The target, a haem-NO-binding protein from Paracoccus homiensis, possibly a single domain of it: MHRLVQRAIEEFIIANYGSDVWTKVATASRHRMTSDDETHGQKVMHAASGELRKPYVEMWEDLGAWLARLEPMRRLLRFSGRDFKDFLQNIVDLPDYTRMVVPDLKMPGMTVVTEDEVLRILVRRRDPEWIHAIAGVVRVMADDYGALGLIWVEPDGIAVQVSDDCFAEARDFHLGAGILREGLA

The starting binder, a nanobody: QVQLVESGGGVVQPGRSLRLSCAASGSISNIAVMGWYRQAPGKQRELVASIFLVVGRTNYADSVKGRFTISRDNSKNTMYLQMNSLKPEDTAVYYCYAMKLTGGSPFLGDAYDYWGQGTQVTVSS

Co-folded model of the target and the binder:
Amino acid sequence: MHRLVQRAIEEFIIANYGSDVWTKVATASRHRMTSDDETHGQKVMHAASGELRKPYVEMWEDLGAWLARLEPMRRLLRFSGRDFKDFLQNIVDLPDYTRMVVPDLKMPGMTVVTEDEVLRILVRRRDPEWIHAIAGVVRVMADDYGALGLIWVEPDGIAVQVSDDCFAEARDFHLGAGILREGLA
Amino acid sequence: QVQLVESGGGVVQPGRSLRLSCAASGSISNIAVMGWYRQAPGKQRELVASIFLVVGRTNYADSVKGRFTISRDNSKNTMYLQMNSLKPEDTAVYYCYAMKLTGGSPFLGDAYDYWGQGTQVTVSS
Repeated sequence: MHRLVQRAIEEFIIANYGSDVWTKVATASRHRMTSDDETHGQKVMHAASGELRKPYVEMWEDLGAWLARLEPMRRLLRFSGRDFKDFLQNIVDLPDYTRMVVPDLKMPGMTVVTEDEVLRILVRRRDPEWIHAIAGVVRVMADDYGALGLIWVEPDGIAVQVSDDCFAEARDFHLGAGILREGLA
Repeated sequence: QVQLVESGGGVVQPGRSLRLSCAASGSISNIAVMGWYRQAPGKQRELVASIFLVVGRTNYADSVKGRFTISRDNSKNTMYLQMNSLKPEDTAVYYCYAMKLTGGSPFLGDAYDYWGQGTQVTVSS
């Protein structure tokens, strides 16, 4: 697990649950028994799941949603498409965007297929952590673009059905340096 | 500090072409996105085209798809907008735009916007 991902998880827990919860999670994850395949981030999220009595995969979905609301990330994601459908088609580039910042990050590849007005984002390794984190990103971006529709998780990815009949007003970009984040209204 | 300088604007007849250039200078590391916005009189500034610099992904407003092409010359730190088949509704001030990330991480920092001064494009008979 790259240090930037570990920092993101720590900041996520502190921001949403407080530093007291983080202290308990950090202690519990240090004592957690580890297989060679379990990363530090997985240990932390398992400990957080236990402390908060939240499903483990829901912790990952909430992390993805939180990251997408951070102003720098929100703005990067908004530039990946002019509207929500373009964003979904271009989500295959997300591993490349993230490697731009975190070269060692092992984000799984994705493909996008559309059948009968349902767009499916297929996640190559079917890792539930990544599927749920990407679902969190997708849900926040649907809201940010003002798109209406259904979003649900499947064993191999995320399914999206966008309504063509209704668009809520898309949220504006704020164009100043170091300025108030918009995405939490 | 990032400085953006546009050139290539002018007055042209409908159906003609123009090529806008934007030269970037200064502290240009960590620029994630570059693009072109335009503002017609009495209207809000709107995105015309953008490019993610690391991956080369481009995006276009529907009104310009198929007519405009954004590109970049990495060796000169220059971005271009090729505008073909110009229409009167393309008349606007065109602004070069760059988004620079702080801290080297989009997860943990802020983004800063930089704007050029703008160049006028007028399409009329």

The site was largely helical. Side chains from all three of the nanobody's CDR loops covered a nonpolar patch formed by the target's Leu76, Phe79, Tyr97 and Met100. At its rim, binder Asp113, Arg57 and Asp62 made salt bridges with target Arg75, Asp93 and Arg82, respectively. Both chains are numbered sequentially, without an antibody numbering scheme. The structures were all computed, so every effect on binding is a prediction rather than a measurement.

The first round put phenylalanine in place of Met99 in CDR3, where the methionine had packed against the target's Arg75, Leu76 and Phe79. The modelled interaction got stronger, and this became the working design. The ring kept the same partners, so the gain probably came from fit: a flat, rigid side chain can cover such a surface with less loss of freedom than a flexible one.

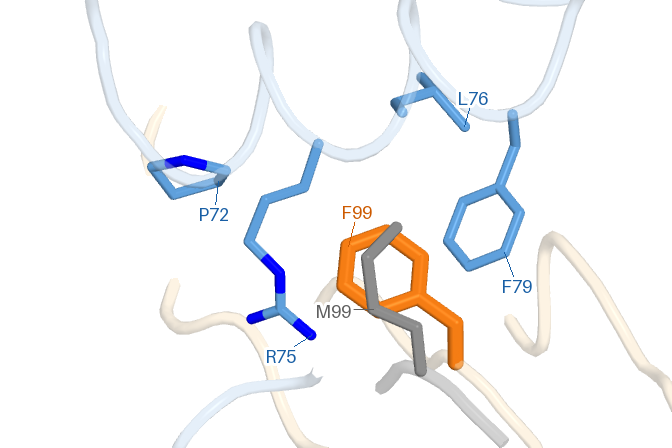
Phenylalanine (orange) in place of binder Met99 (gray), with the target's Pro72, Arg75, Leu76 and Phe79 in blue. Throughout, dashed lines are the polar contacts of just the one model drawn; the text goes by what most predictions agree on, which may be fewer bonds.

Next came serine in place of Asn30, a CDR1 residue that only grazed target Met100. Predicted binding was essentially unchanged, and the edit was left behind. Serine found no steady partner, while binder Pro106 picked up target Val101. There had apparently been little at position 30 to lose.

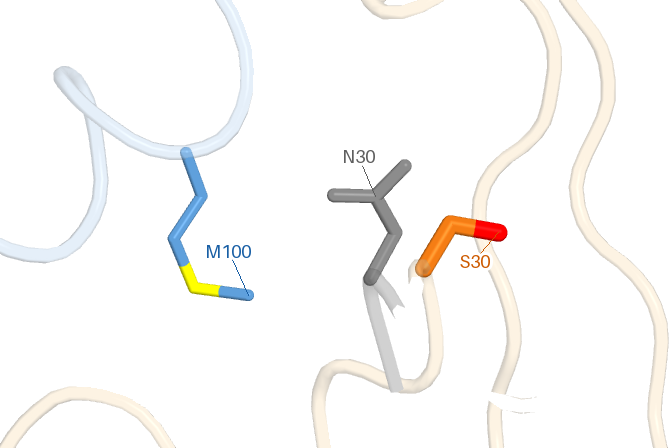
Serine in place of binder Asn30, near target Met100.

Round three tried isoleucine in place of Phe99, whose ring lay on the target's Arg75, Leu76 and Phe79. This variant underperformed badly in silico. Isoleucine held only Phe79, and the pose shifted, costing binder Leu101 its contact with target Leu76 and binder Asp62 its salt bridge to target Arg82. New contacts from binder residues 50, 59 and 60 did not compensate. A short, branched side chain probably could not span the patch.

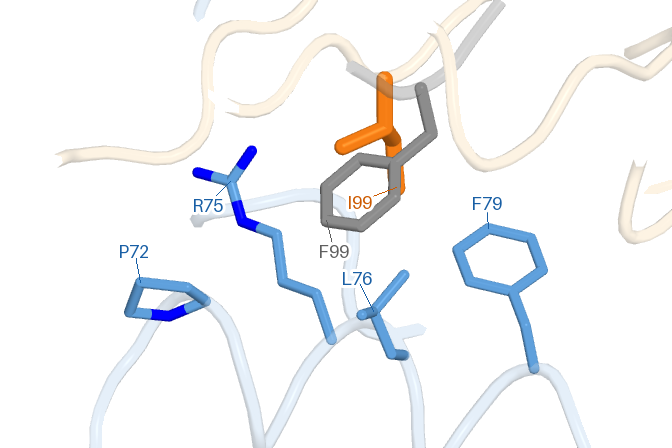
Isoleucine in place of binder Phe99, with target Pro72, Arg75, Leu76 and Phe79.

The same three target residues were at stake with tryptophan in place of Phe99. The modelled interaction got weaker, and phenylalanine stayed. Tryptophan reached all three, but binder Leu101 again lost target Leu76, perhaps displaced by the larger ring. The position seemed to need reach without excess bulk.

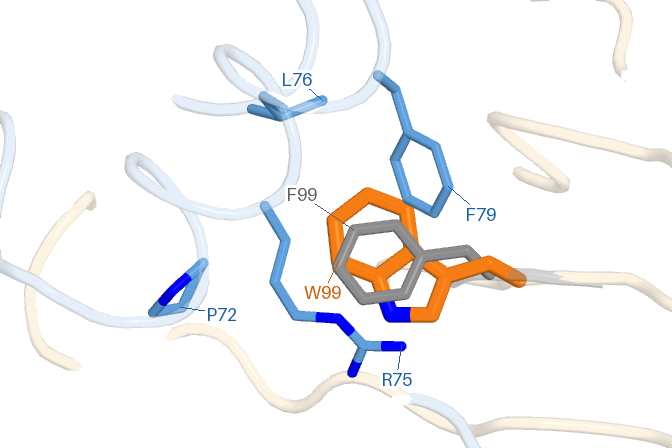
Tryptophan in place of binder Phe99, with target Pro72, Arg75, Leu76 and Phe79.

In CDR2, round five put aspartate in place of Ser50, which by then merely brushed target Phe79. The result was level with the working design in silico, so serine remained. Aspartate touched Phe79 just as lightly, and binder Asn59 lost its hydrogen bond to that residue's backbone. The new charge had no evident partner.

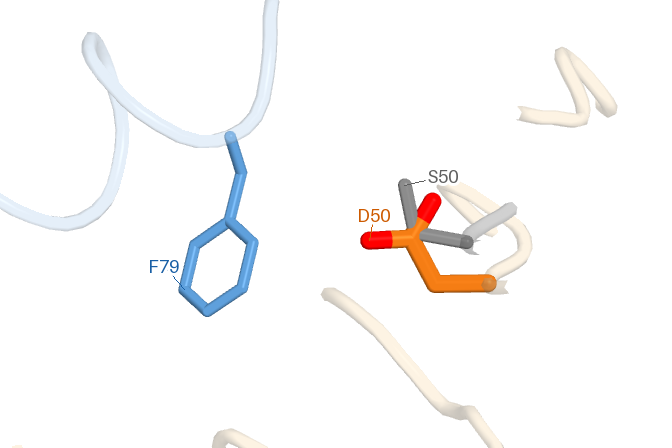
Aspartate in place of binder Ser50, beside target Phe79.

Round six combined asparagine in place of Leu101, isoleucine in place of Ser105 and tryptophan in place of Phe107, all in CDR3. On the target, the leucine had packed against Pro72 and Leu76, the serine had skimmed Leu4 and Arg7, and the phenylalanine had rested on Ala8, Leu67 and Val102. Predicted binding weakened, and the set was dropped.

In a shifted pose, Ile105 packed on target Leu4, and Trp107 hydrogen-bonded to that residue's backbone while keeping Ala8 and Leu67. Asn101 scarcely reached target Pro72, and binder Ala32 lost target Met100. Putting a polar amide where leucine had covered nonpolar surface was a plausible cost, though no edit was tested alone.

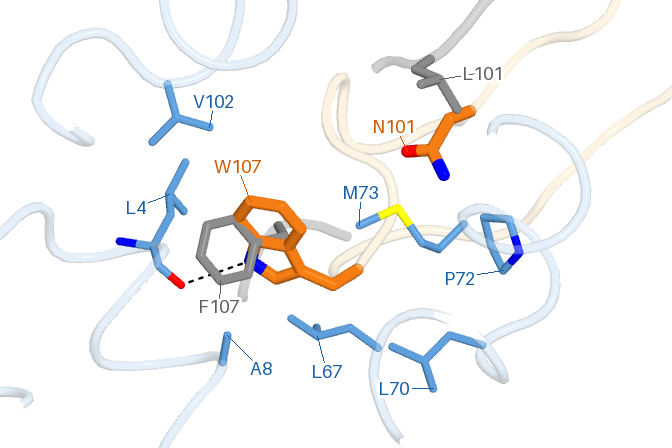
Tryptophan in place of binder Phe107 and asparagine in place of Leu101, with target Leu4, Ala8, Leu67, Pro72 and Val102.

Round seven brought proline in place of Val54 in CDR2, with glutamate in place of Pro106 and leucine in place of Gly109 in CDR3. The valine had packed on target Asp96 and Met100, the proline on Arg7 and Ala8, and the glycine had lain lightly against Pro72. The combination outperformed the working design in silico, and all three edits were carried forward.

Pro54 kept the valine's partners, and Leu109 packed on target Pro72 and Met73. The pose shifted, with the backbones of binder Glu106 and Phe107 hydrogen-bonding to target Arg7. Binder Leu108 settled on target Leu4 and Arg7, while Phe107 left Ala8. Added nonpolar contact and a better seated CDR3 could explain the gain, but the credit belonged to the set.

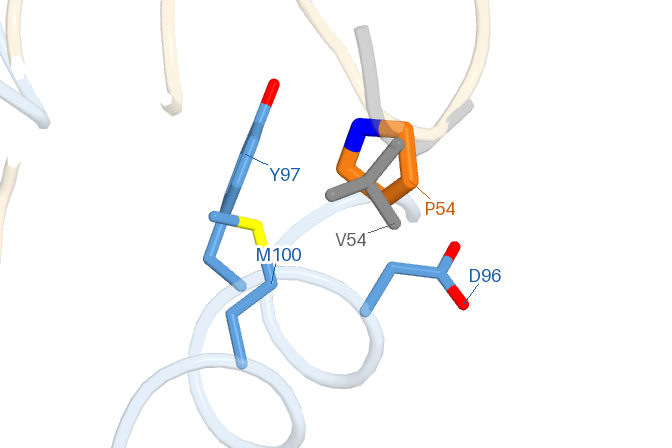
Proline in place of binder Val54, with target Asp96, Tyr97 and Met100.

Round eight altered a stretch of CDR2, with isoleucine in place of Phe52, valine in place of Leu53 and valine in place of Pro54. The phenylalanine had touched the target's Leu76, Phe79 and Tyr97, and the proline Asp96 and Met100; the leucine had no steady partner. The modelled interaction held about even, and the edits were not kept.

Ile52 traded target Leu76 for Ser80, Val53 remained unengaged, and Val54 kept only Met100. As the pose moved, binder Leu101 exchanged target Leu76 and Val101 for Met100, Glu106 lost its bond to target Arg7, and framework Leu47 gained target Phe79. Gains and losses may simply have cancelled.

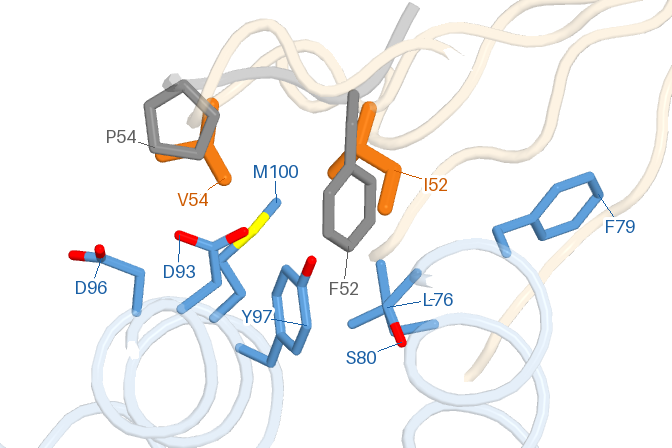
Isoleucine in place of binder Phe52 and valine in place of Pro54, with target Leu76, Phe79, Asp96, Tyr97 and Met100.

Leucine in place of Ala32 followed, at a CDR1 position that packed on target Met100. The modelled interaction became much weaker, and alanine stayed. Leucine only grazed target Leu76 and Val101, while binder Pro54 and Val55 both came off target Asp96. In these surroundings the larger side chain seemed to lack room, disturbing the adjacent CDR2.

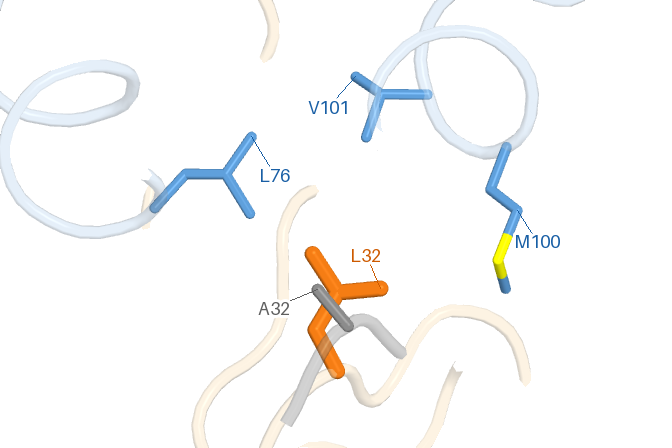
Leucine in place of binder Ala32, with target Leu76, Met100 and Val101.

Round ten joined asparagine in place of the binder's Tyr97, alanine in place of Ser105 and tryptophan in place of Leu109. The tyrosine had been in faint contact with target Arg75, the serine's backbone had bonded to Arg7, and the leucine had packed on Pro72 and Met73. In silico the variant underperformed by a wide margin and was discarded.

Asn97 stayed marginal, and Ala105 lost the hydrogen bond. Trp109 left target Pro72 and lay against Leu67, Leu70, Met73 and Val101. Broader contact thus did not ensure a better design, although the damage could not be assigned to any one edit.

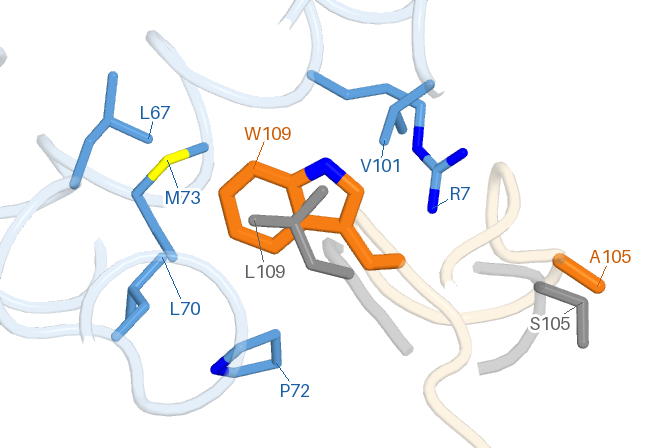
Tryptophan in place of binder Leu109 and alanine in place of Ser105, with target Arg7, Leu67, Leu70, Pro72, Met73 and Val101.

Serine in place of Asn30 returned in round eleven, when the asparagine was hydrogen-bonded to the backbone of target Met100. Predicted binding hardly moved, and asparagine was retained. Serine just brushed Met100, and framework Tyr37 gained target Leu175. The lost bond was probably worth little, as is common where water can substitute.

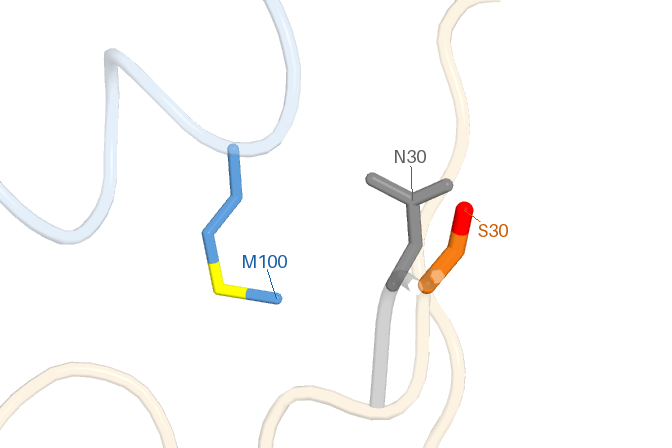
Serine in place of binder Asn30, beside target Met100.

Round twelve put serine in place of Phe52, the CDR2 ring packed against the target's Leu76, Phe79 and Tyr97. The modelled interaction strengthened, and the edit entered the working design. Serine hydrogen-bonded to target Tyr97, and binder Ala32 now packed on that ring too. Binder Arg57 gained packing on target Asp93, and Tyr37 on target Leu175. A small hydroxyl side chain probably satisfied the tyrosine while letting its neighbours settle closer, which neither phenylalanine nor isoleucine could offer.

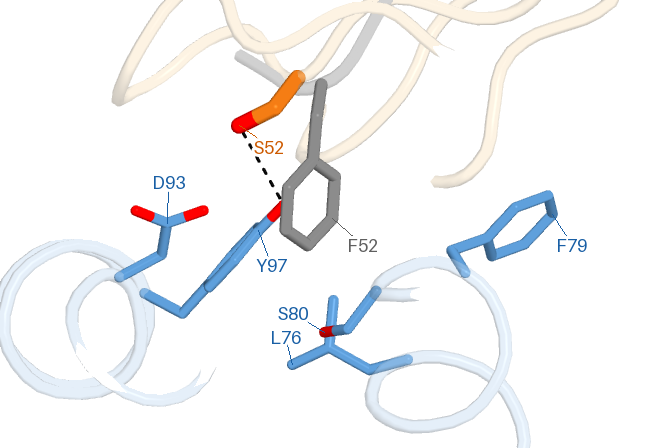
Serine in place of binder Phe52, with target Leu76, Phe79, Ser80, Asp93 and Tyr97.

Round thirteen revisited leucine in place of Ala32, the alanine now resting on target Tyr97 and Met100. This time the variant roughly matched the working design in silico, and it was not adopted. Leucine kept both partners and added target Leu76, while binder Ser52 gained packing on target Tyr97. Only position 52 had changed since round nine, so removing that ring had probably made room for an edit that was previously very costly.

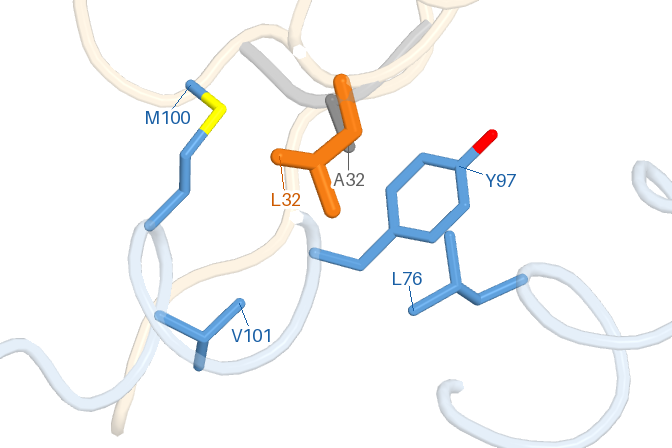
Leucine in place of binder Ala32, with target Leu76, Tyr97, Met100 and Val101.

The next round combined valine in place of Ala32, isoleucine in place of the binder's Tyr97 and phenylalanine in place of Ala111. Ala32 had packed on target Tyr97 and Met100, and Ala111 on Pro72; the binder's tyrosine had hydrogen-bonded to Arg75 and packed on Phe79. Predicted binding fell sharply, and none of the edits survived.

Val32 added target Leu76 and Phe111 added Arg75, but Ile97 lost both of the tyrosine's partners and touched Leu175 instead. Both sets that removed this tyrosine had fared very poorly, which made its loss a suspect without proving the case.

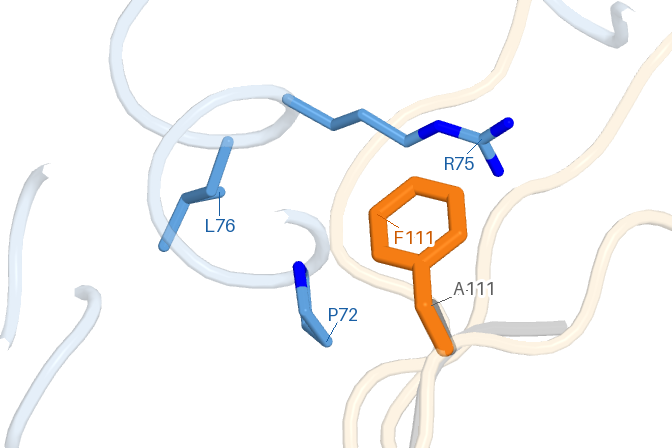
Phenylalanine in place of binder Ala111, with target Pro72, Arg75 and Leu76.

Round fifteen placed tryptophan in place of Asp113, a CDR3 residue that formed a salt bridge with target Arg75 while lying near the like-charged Glu182. The variant greatly underperformed in silico and was set aside. Its pose was too uncertain for new contacts to be read. Loss of the charge pair, the bulk of the indole, or both may have been responsible.

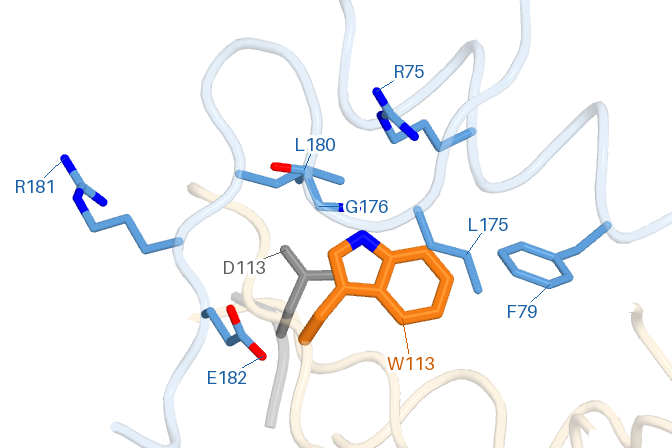
Tryptophan in place of binder Asp113, with target Arg75, Phe79, Leu175 and Glu182.

Isoleucine in place of Gly103 changed a CDR3 position that had only glancing contact with target Leu4 and Val101. The modelled interaction was much as before, so glycine remained. Isoleucine packed on both residues, while binder Asn30 lost its bond to the backbone of target Met100. The contacts did not make clear why the added packing brought no gain.

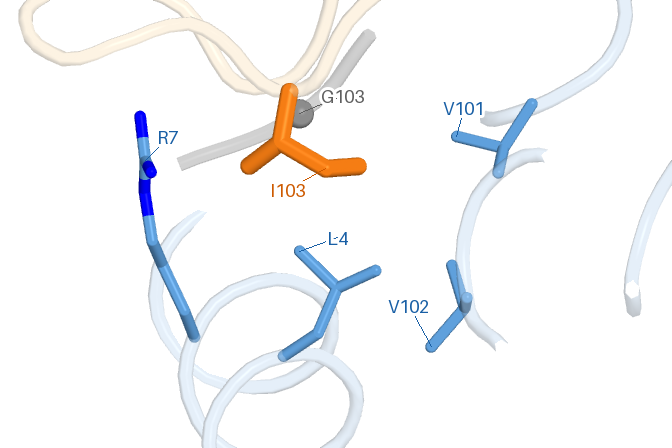
Isoleucine in place of binder Gly103, with target Leu4, Arg7, Val101 and Val102.

Round seventeen tried threonine in place of Val55, which lay in CDR2 against target Asp93 and Asp96. No appreciable change in binding was predicted, and valine stayed. Threonine, nearly the same shape, packed on the same aspartates, and its hydroxyl apparently added nothing useful.

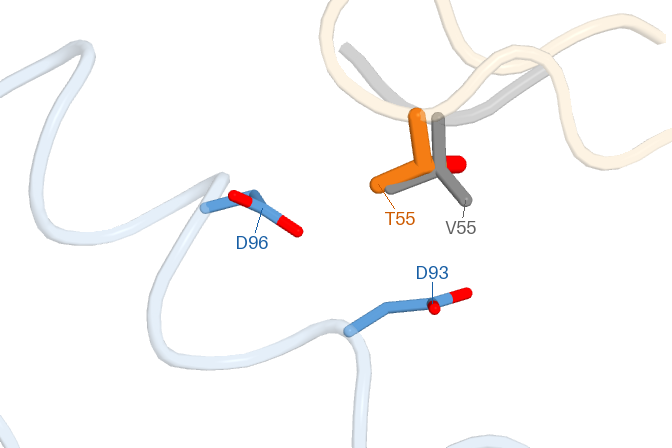
Threonine in place of binder Val55, with target Asp93 and Asp96.

Round eighteen again put serine in place of Asn30, still hydrogen-bonded to the backbone of target Met100. The two designs were on a par in silico, and the working design stood. Serine made only light contact with Met100, further suggesting that this bond was dispensable.

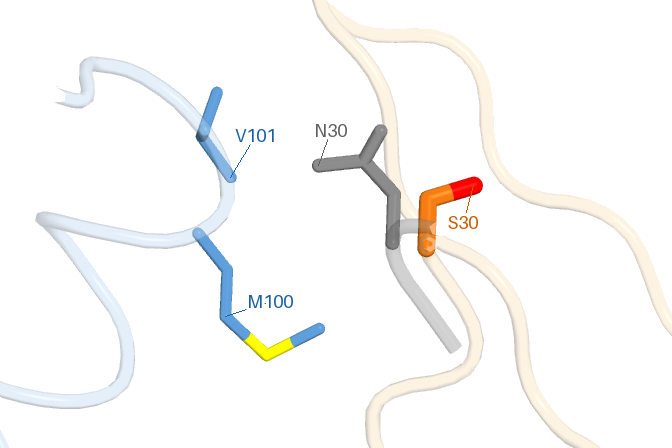
Serine in place of binder Asn30, with target Met100 and Val101.

The best design overall was the one reached in round twelve, carrying Ser52, Pro54, Phe99, Glu106 and Leu109. It far outperformed the starting nanobody in silico, and its interface was predicted with confidence.

Its sequence: QVQLVESGGGVVQPGRSLRLSCAASGSISNIAVMGWYRQAPGKQRELVASISLPVGRTNYADSVKGRFTISRDNSKNTMYLQMNSLKPEDTAVYYCYAFKLTGGSEFLLDAYDYWGQGTQVTVSS

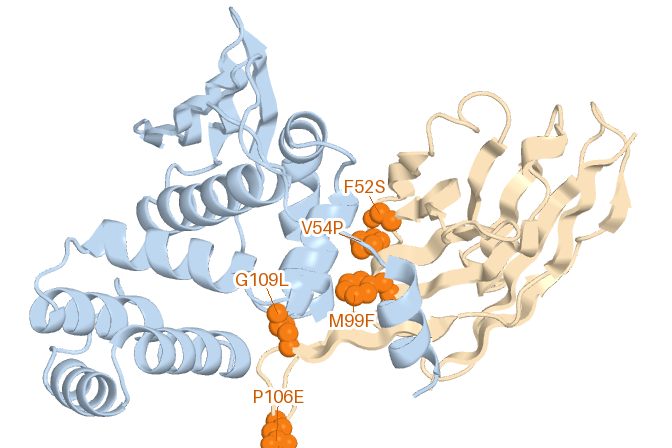
The final complex, with the target in pale blue, the binder in pale orange and the side chains that differ from the start as orange spheres.

The predictions favored a binder that covered the target's Arg75, Leu76 and Phe79 with phenylalanine at position 99, flanked by Leu101 and by the binder's Tyr97. They favored an acid at 113 facing target Arg75, and a small hydroxyl side chain at 52 facing target Tyr97. Alanine sufficed at 32, where leucine was tolerated only with serine at 52. Pro54, Glu106 and Leu109 were favored as a group, with CDR3 bonding through its backbone to target Arg7, Leu108 packing around target Leu4, and Leu109 on target Pro72 and Met73. At the rim, the best model retained salt bridges from binder Arg57 to target Asp93 and from binder Asp62 to target Arg82.

The predictions argued against isoleucine or tryptophan at 99, tryptophan at 113, and leucine at 32 together with Phe52. Less certainly, they discouraged removing the binder's Tyr97 or making position 101 polar. The single edits tried at 30, 50, 55 and 103 made little difference. Across the site, the models favored side chains that fitted among their neighbours over those that merely touched more of the target.